Interviewer: Which surface of the target does the antibody cover?

Designer: The target is an XRE-family helix-turn-helix transcriptional regulator from Bacillaceae. The antibody covers a stretch of short helices and loops bearing a tryptophan, small polar residues and several charges. All structures and binding effects here are computed, and none is measured.

Interviewer: The target sequence is: MNGTTVKAVRLYLGMTQREFADETGIGVSWLSQIENGRVEPSDRIRMAIAKIFEIDGEFIEVLERSKMLI

The starting antibody is: VH: EVQLLESGGGLVQPGGSLRLSCAVSGISLSDLIMNWVRQAPGKGLEWIGIIDTDGITHYATWAKGRFTISRDNSKNTVYLQMNSLRAEDTAVYYCARRYDGSSSGDYSWLWGQGTLVTVSS VL: DIQMTQSPSSVSASVGDRVTITCQSSPSSSLFDVSWYQQKPGKAPKLLIYEDSKLQSGVPSRFSGSGSGTDFTLTISSLQPEDFATYYCGGFDYSTYILTFGGGTKVEIK

A model of the two together, with the target as the first chain:
């Protein structure tokens, strides 16, 4: 899971960065740095996200369609 | 080769102020998250604070109010402004690039050589 | 701020010895990583281990990190002459962005 995928999960859930930070316990500034690609999400960050969001086929399909709109 | 070089250390009296510089070469500062760390003679490492790529800062509780970190990307330089200096602020001050992951393949946490600040009357 | 209690403060050892250094964090946090640093006199610290157990590039495999929760260890499986140095743990809290160092462990020649 990279910063682009982290952002995609947040947007799929319809959350602001603040809301996602509150749900995951990640500091909002660190989340912004992850999404912008400045830092890689650590194993602990990936686990924190996985606790609140299960990646499934519907998400993967929506993500793939969103890439085609660029 | 990426290098960090601190400067601006020296002798200062209690109550005085000093601004340290950390000049970055070999890479653009604009993409870097930077830290300041100090070490009193014969003592351990003490983190001061961090500045992210957007200029957002966070500090150790003891440093808040007296120490300010800033960056000037056009000069490829990070600064540490120290005010109301005390004898216990005598230390070698390091700037350090935090390891930020591997999309570029660079895994090193890079430290400068340090600059000595002595607070003494 | 998270506190890092590092022990021992010093260890006297011989080449070839197994050396174990511990750090304990307080309070516990699920969004907290430990890193380990080596520092030789007159030099800046050098990163050895990040994210609790990941070996930094260029660091010999005799160094290893382990731990979870509040208890973390750095192990040198067979001490070499170049390993006599002071070692620090550092804890990074992803929610507050605070980095806290342990007090250090000086590894000395016996």
């Amino acid at each position: 899971m990279n910063g682009t995928t982290v952002k995609a999960v947040r947007l799929y859930l319809g959350m602001t960065q603040r809301e996602f930070a509150d749900e995951t316990g990640i500091g909002v500034s660190w989340l912004s740095q992850i999404e912008n690609g400045r830092v890689e999400p650590s194993d602990r960050i990936r686990m924190a996200i996985a606790k609140i969001f299960e990646i499934d086929g519907e998400f993967i399909e929506v993500l793939e369609r969103s890439k085609m709109l660029i | 080769e990426v290098q960090l070089l601190e400067s601006g250390g020296g002798l200062v009296q209690p109550g005085g102020s000093l601004r340290l510089s950390c000049a970055v070469s070999g890479i653009s500062l604009s993409d870097l998250i930077m830290n300041w760390v100090r070490q009193a003679p014969g003592k351990g490492l003490e983190w001061i604070g961090i500045i992210d790529t957007d200029g957002i800062t966070h500090y150790a509780t003891w440093a808040k109010g007296r120490f300010t970190i800033s960056r000037d990307n056009s000069k490829n330089t990070v600064y540490l402004q120290m005010n109301s200096l005390r004898a216990e602020d005598t230390a070698v001050y390091y700037c350090a690039r935090r390891y930020d992951g591997s999309s570029s393949g660079d895994y090193s946490w890079l430290w400068g050589q340090g600059t000595l600040v002595t607070v003494s009357s | 701020d998270i506190q890092m209690t590092q022990s021992p403060s010093s260890v006297s050892a011989s080449v070839g010895d197994r050396v174990t250094i511990t750090c304990q964090s307080s309070p516990s946090s699920s969004l907290f990583d430990v890193s380990w640093y080596q520092q030789k006199p007159g030099k800046a610290p050098k990163l050895l281990i990040y994210e609790d157990s990941k070996l930094q590039s260029g660091v010999p495999s005799r160094f290893s990190g382990s731990g979870s929760g509040t208890d973390f260890t750095l192990t040198i499986s067979s001490l070499q002459p170049e390993d006599f140095a002071t070692y620090y743990c550092g804890g990074f809290d992803y929610s507050t962005y605070i980095l806290t160092f342990g007090g250090g462990t000086k590894v000395e020649i016996k």

Numbering runs sequentially along each chain. What happens with heavy D52L, where the aspartate hydrogen-bonds to and rests against target Q33?

Designer: It is expected to enhance affinity and becomes the incumbent. Leucine gives up the hydrogen bond but lies against target S29 and Q33. This uncharged patch probably prefers nonpolar cover to a partly buried carboxylate.

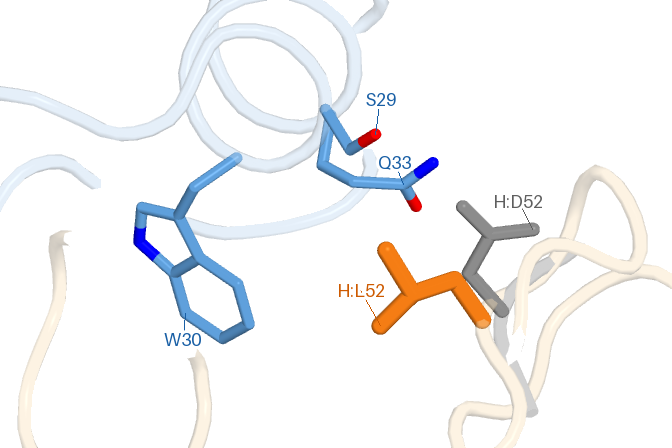
Heavy D52L beside target S29, W30 and Q33, with the old side chain gray, the new one orange and target residues blue. Each close-up shows one of several predicted models, with close polar atoms joined by dashes; only those that persist from model to model count as bonds in the text.

Interviewer: Heavy D100 leans on target R38. What about D100R?

Designer: The substitution is predicted to destabilize the complex. Arginine reaches target R38, V39 and E40, forming a salt bridge with E40, but placing a positive charge near R38 may cost more than that earns.

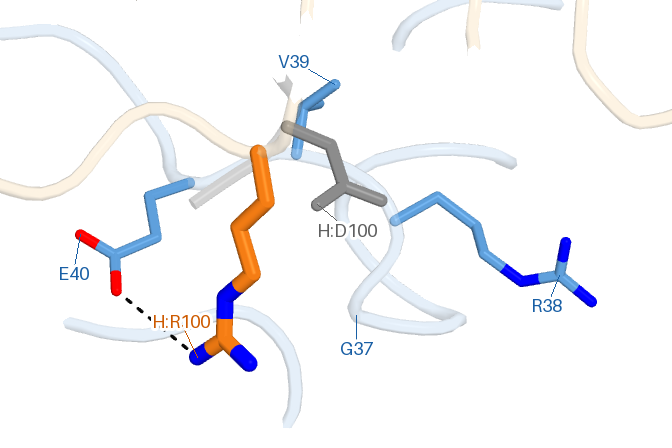
Heavy D100R with target G37, R38, V39 and E40.

Interviewer: And light D33W, replacing an aspartate that lies against target R44 in a salt bridge?

Designer: It is expected to reduce affinity sharply. The antibody can no longer be placed reliably, so the new contacts are unknown. Lost charge pairing and added bulk are both plausible causes.

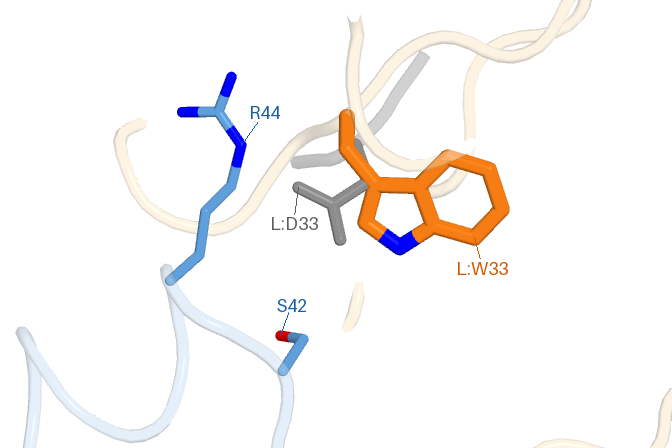
Light D33W with target S42 and R44.

Interviewer: Take heavy R98Q + D106G. R98 contacts target W30, while D106 has no lasting target contact.

Designer: Together they are predicted to stabilize the complex, and both carry forward. Q98 only grazes W30, and G106 makes no stable contact. Heavy L52 now meets W30, heavy D54 bonds to target Q33 and heavy Y99 touches target V39. The heavy D31 bridge to target R38 and the light E51 contact with target S42 disappear. The loop may settle differently, but neither substitution can be credited alone.

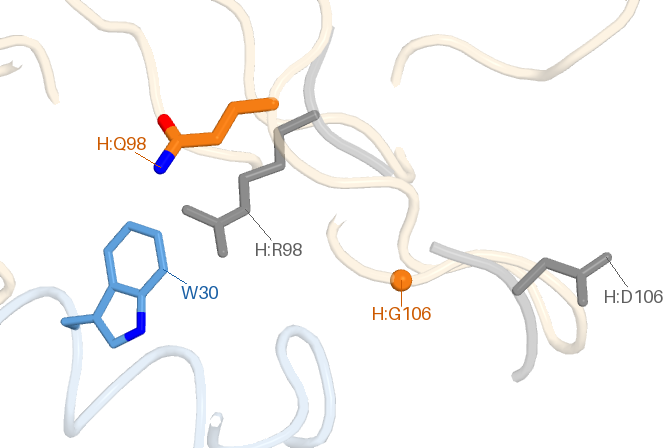
Heavy R98Q + D106G with target W30.

Interviewer: In this incumbent, heavy D100 has no consistent target contact. How does D100R fare here?

Designer: It is expected to reduce affinity greatly. R100 forms a backbone-to-backbone hydrogen bond with target E40, and the heavy D31 bridge returns. However, heavy Y99 loses its bond to E40, heavy D54 its bond to target Q33, and heavy Y107 its contact with target W30. Arginine seems to disturb the surrounding fit.

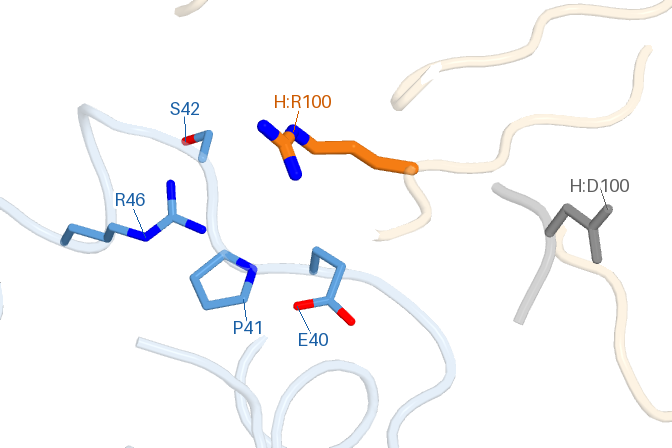
Heavy D100R with target E40, P41, S42 and R46, the old binder overlaid on the new pose.

Interviewer: Light Y97 hydrogen-bonds to the target backbone from G27 through W30 and lies against G27, S29 and W30. What does Y97Q do?

Designer: This candidate is expected to enhance affinity and takes over as incumbent. Glutamine keeps just a hydrogen bond to target S29 and contact with W30. Heavy D31 regains its bridge to target R38, heavy T53 meets R38 and heavy I56 meets S29, although heavy D54 and Y107 lose contacts. A slimmer side chain may let the heavy chain sit better.

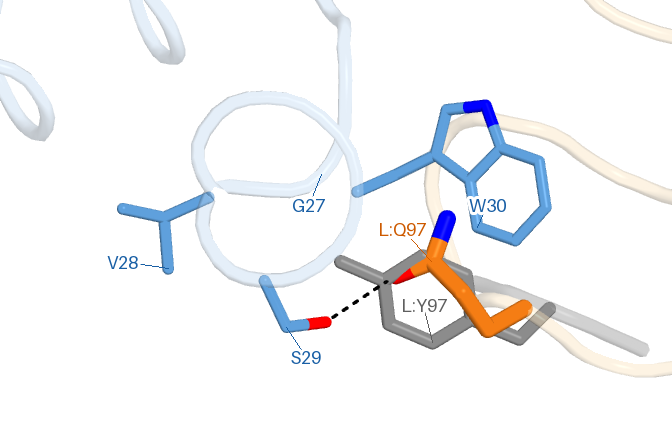
Light Y97Q with target G27, V28, S29 and W30.

Interviewer: What about light Q97E + L99G? Q97 holds target S29 and W30, and L99 has no regular target contact.

Designer: Predicted affinity is about unchanged, so the incumbent stays. Glutamate bonds to the S29 side chain and the backbone of S29 and W30, while G99 remains uninvolved. Light Y94 loses its bond to target S42, which may offset those additions.

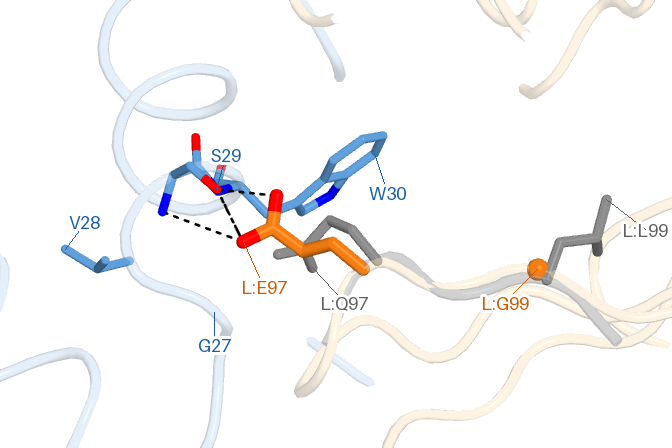
Light Q97E + L99G with target G27, V28, S29 and W30.

Interviewer: Suppose it is heavy W109M + light Q97E, where W109 makes no sustained target contact?

Designer: That pair is predicted to destabilize the complex. E97 still touches target S29 and W30, and M109 stays out of contact. Heavy Y107 gains W30, but heavy L52 loses it, heavy H58 loses its bond to S29, and heavy Y99 leaves target V39. Perhaps W109 supports the loop, though its effect is not isolated.

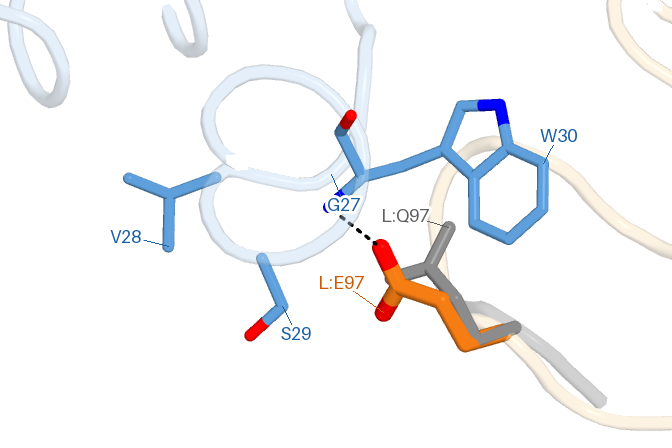
Light Q97E with target G27, V28, S29 and W30.

Interviewer: Heavy I56 rests on target S29, and light I98 has no stable contact. How about heavy I56V + light I98L?

Designer: Expected affinity stays level. The shorter valine only brushes S29, and L98 adds no contact, suggesting that this edge tolerates conservative changes.

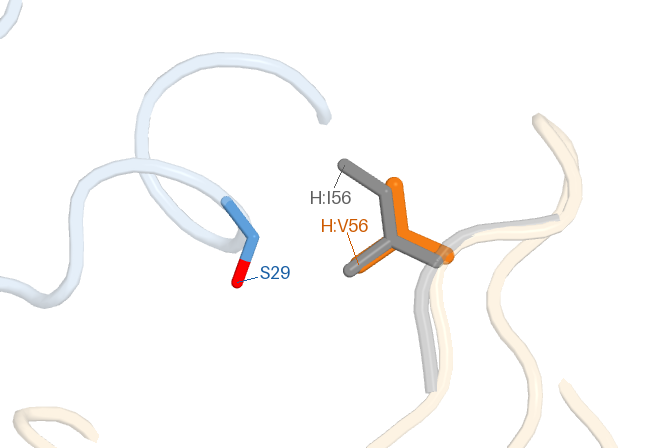
Heavy I56V with target S29.

Interviewer: Light F32 has a backbone hydrogen bond to target R44. What does F32I change?

Designer: Predicted stability is much the same. The bond persists, as it needs no aromatic ring. Light D33 fits less closely against R44, and light K54 loses its bridge to target D43, without evident cost.

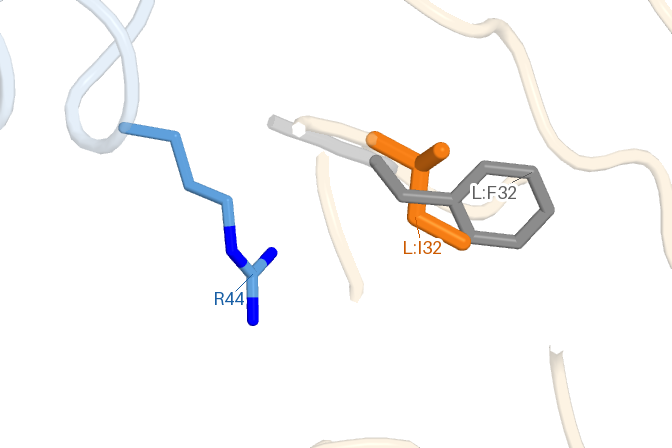
Light F32I with target R44.

Interviewer: And light L99G alone, at a position without lasting target contact?

Designer: It leaves expected affinity essentially unchanged. Glycine adds no contact, heavy Y99 gains one with target R38, and light Y94 again loses its bond to target S42. The leucine appears dispensable.

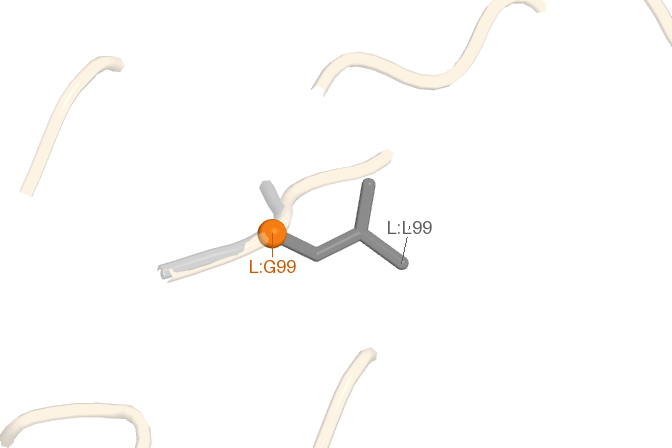
Light L99G, with no target residue near enough to be drawn.

Interviewer: Light L31 sits against target G25 and I26. What about L31Q?

Designer: The substitution is predicted to destabilize the complex severely. Glutamine merely skims target T24, G25, R44 and A48. Leucine probably seals a nonpolar patch where an amide finds no good partner.

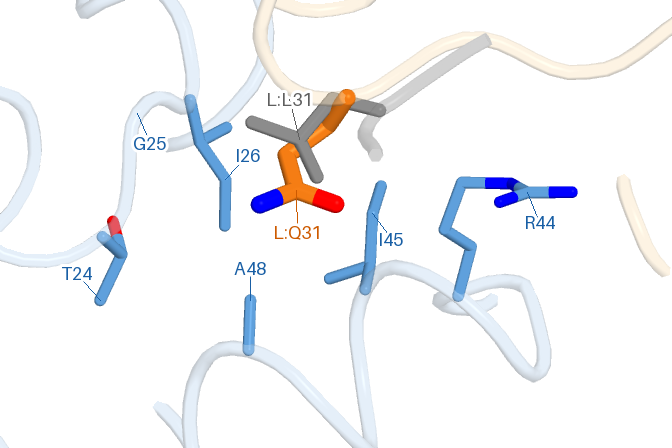
Light L31Q with target T24, G25, I26, R44, I45 and A48.

Interviewer: Consider heavy T53Q + light D52Q. T53 bonds to target Q33 and touches R38, while D52 forms a salt bridge with target R44.

Designer: The pair is expected to reduce affinity. Heavy Q53 keeps the R38 contact but loses the hydrogen bond, and light Q52 hardly reaches R44. Either lost interaction could be responsible.

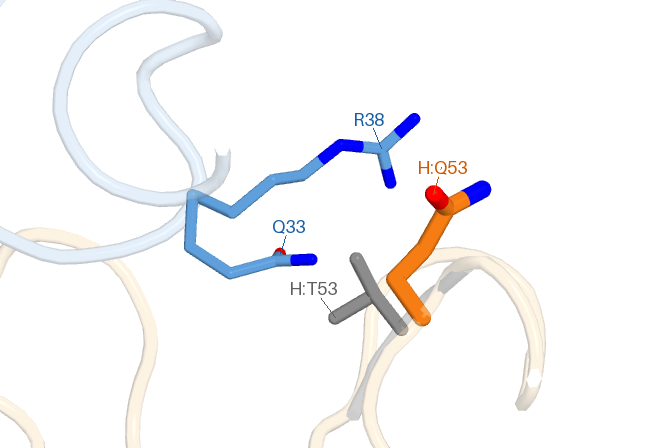
Heavy T53Q with target Q33 and R38.

Interviewer: Heavy G101 only grazes target G37 and R38. How does G101S fare?

Designer: No real change in affinity is predicted. Serine touches R38 and bonds to its backbone, but such a bond may simply replace one to water.

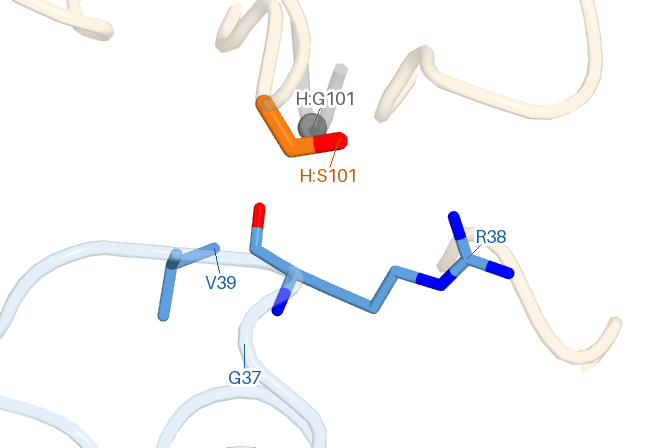
Heavy G101S with target G37, R38 and V39.

Interviewer: What about F32G, at the light position whose backbone bonds to target R44?

Designer: It is predicted to destabilize the complex. The bond survives, so contacts don't explain this. Glycine may leave the loop too flexible, whereas isoleucine still supports it.

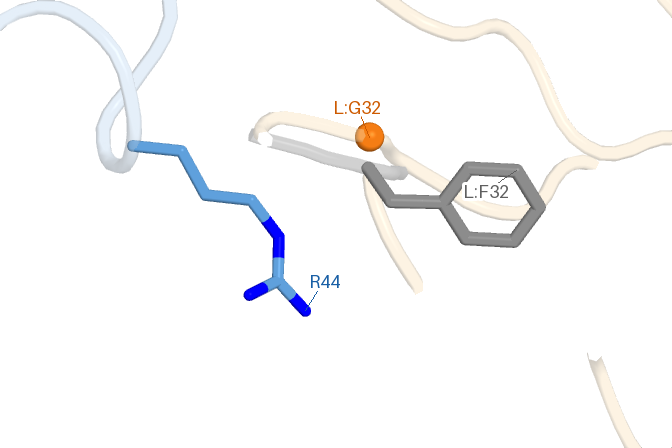
Light F32G with target R44.

Interviewer: Heavy Y99 contacts target V39. What does Y99F do?

Designer: Expected affinity holds steady. Phenylalanine touches target W30 and V39, heavy T53 moves against target Q33, and heavy G105 gains a backbone bond with target E40. The hydroxyl seems unnecessary.

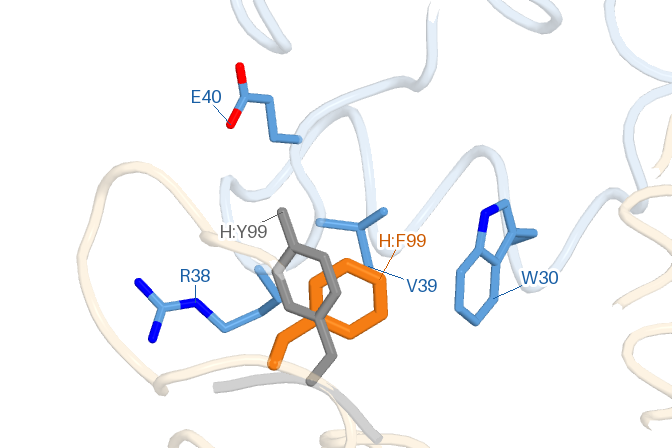
Heavy Y99F with target W30, R38, V39 and E40.

Interviewer: And heavy G101Y, replacing the glycine that brushes target G37 and R38?

Designer: The complex is predicted to be about equally stable. Tyrosine lies against R38, while light D33 sits less snugly on target R44. This position apparently has room for small or large residues without rewarding either.

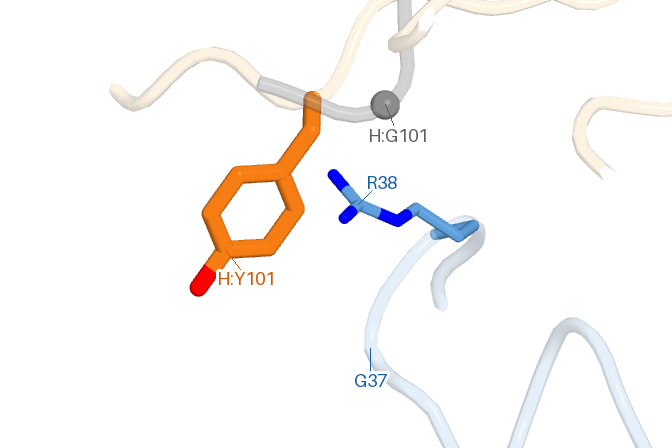
Heavy G101Y with target G37 and R38.

Interviewer: How about light F32W, given the backbone bond from F32 to target R44?

Designer: Predicted affinity is comparable to the incumbent's. The bond remains, though light D33 again loses close packing with R44. Phenylalanine, isoleucine and tryptophan all serve, suggesting that having a substantial side chain matters more than its shape.

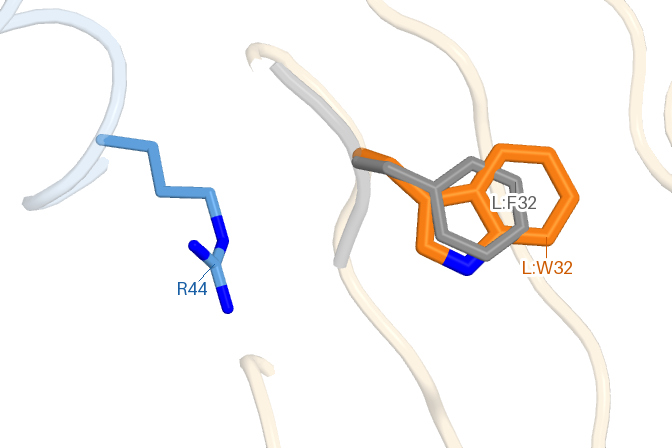
Light F32W with target R44.

Interviewer: Which design comes out best?

Designer: The one carrying heavy D52L + R98Q + D106G and light Y97Q. It is expected to enhance affinity greatly over the start, and its interface is modelled with confidence.

Its sequence is: VH: EVQLLESGGGLVQPGGSLRLSCAVSGISLSDLIMNWVRQAPGKGLEWIGIILTDGITHYATWAKGRFTISRDNSKNTVYLQMNSLRAEDTAVYYCARQYDGSSSGGYSWLWGQGTLVTVSS VL: DIQMTQSPSSVSASVGDRVTITCQSSPSSSLFDVSWYQQKPGKAPKLLIYEDSKLQSGVPSRFSGSGSGTDFTLTISSLQPEDFATYYCGGFDYSTQILTFGGGTKVEIK

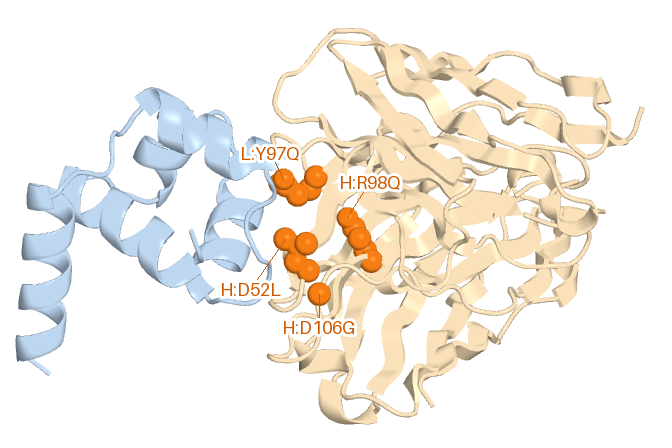
The final complex, with the target pale blue, the binder pale orange and side chains that differ from the start as orange spheres.

Interviewer: What does this target want from a binder?

Designer: The predictions favor nonpolar cover at two places: light L31 over target G25 and I26, and heavy L52 over target S29, W30 and Q33. Heavy I33 and light F92 and Y94 also surround W30, and glutamine is preferred to tyrosine at light 97. Heavy Q98 and G106 are favored as a pair.

They also favor keeping the polar anchors. Light D33 and D52 pair with target R44, heavy D31 pairs with target R38, and heavy T53 bonds to target Q33, though their individual contributions remain uncertain.

The predictions argue against arginine at heavy 100, glutamine at light 31, glycine at light 32 and tryptophan at light 33. Extra contacts alone, as at heavy 101, bring no expected gain.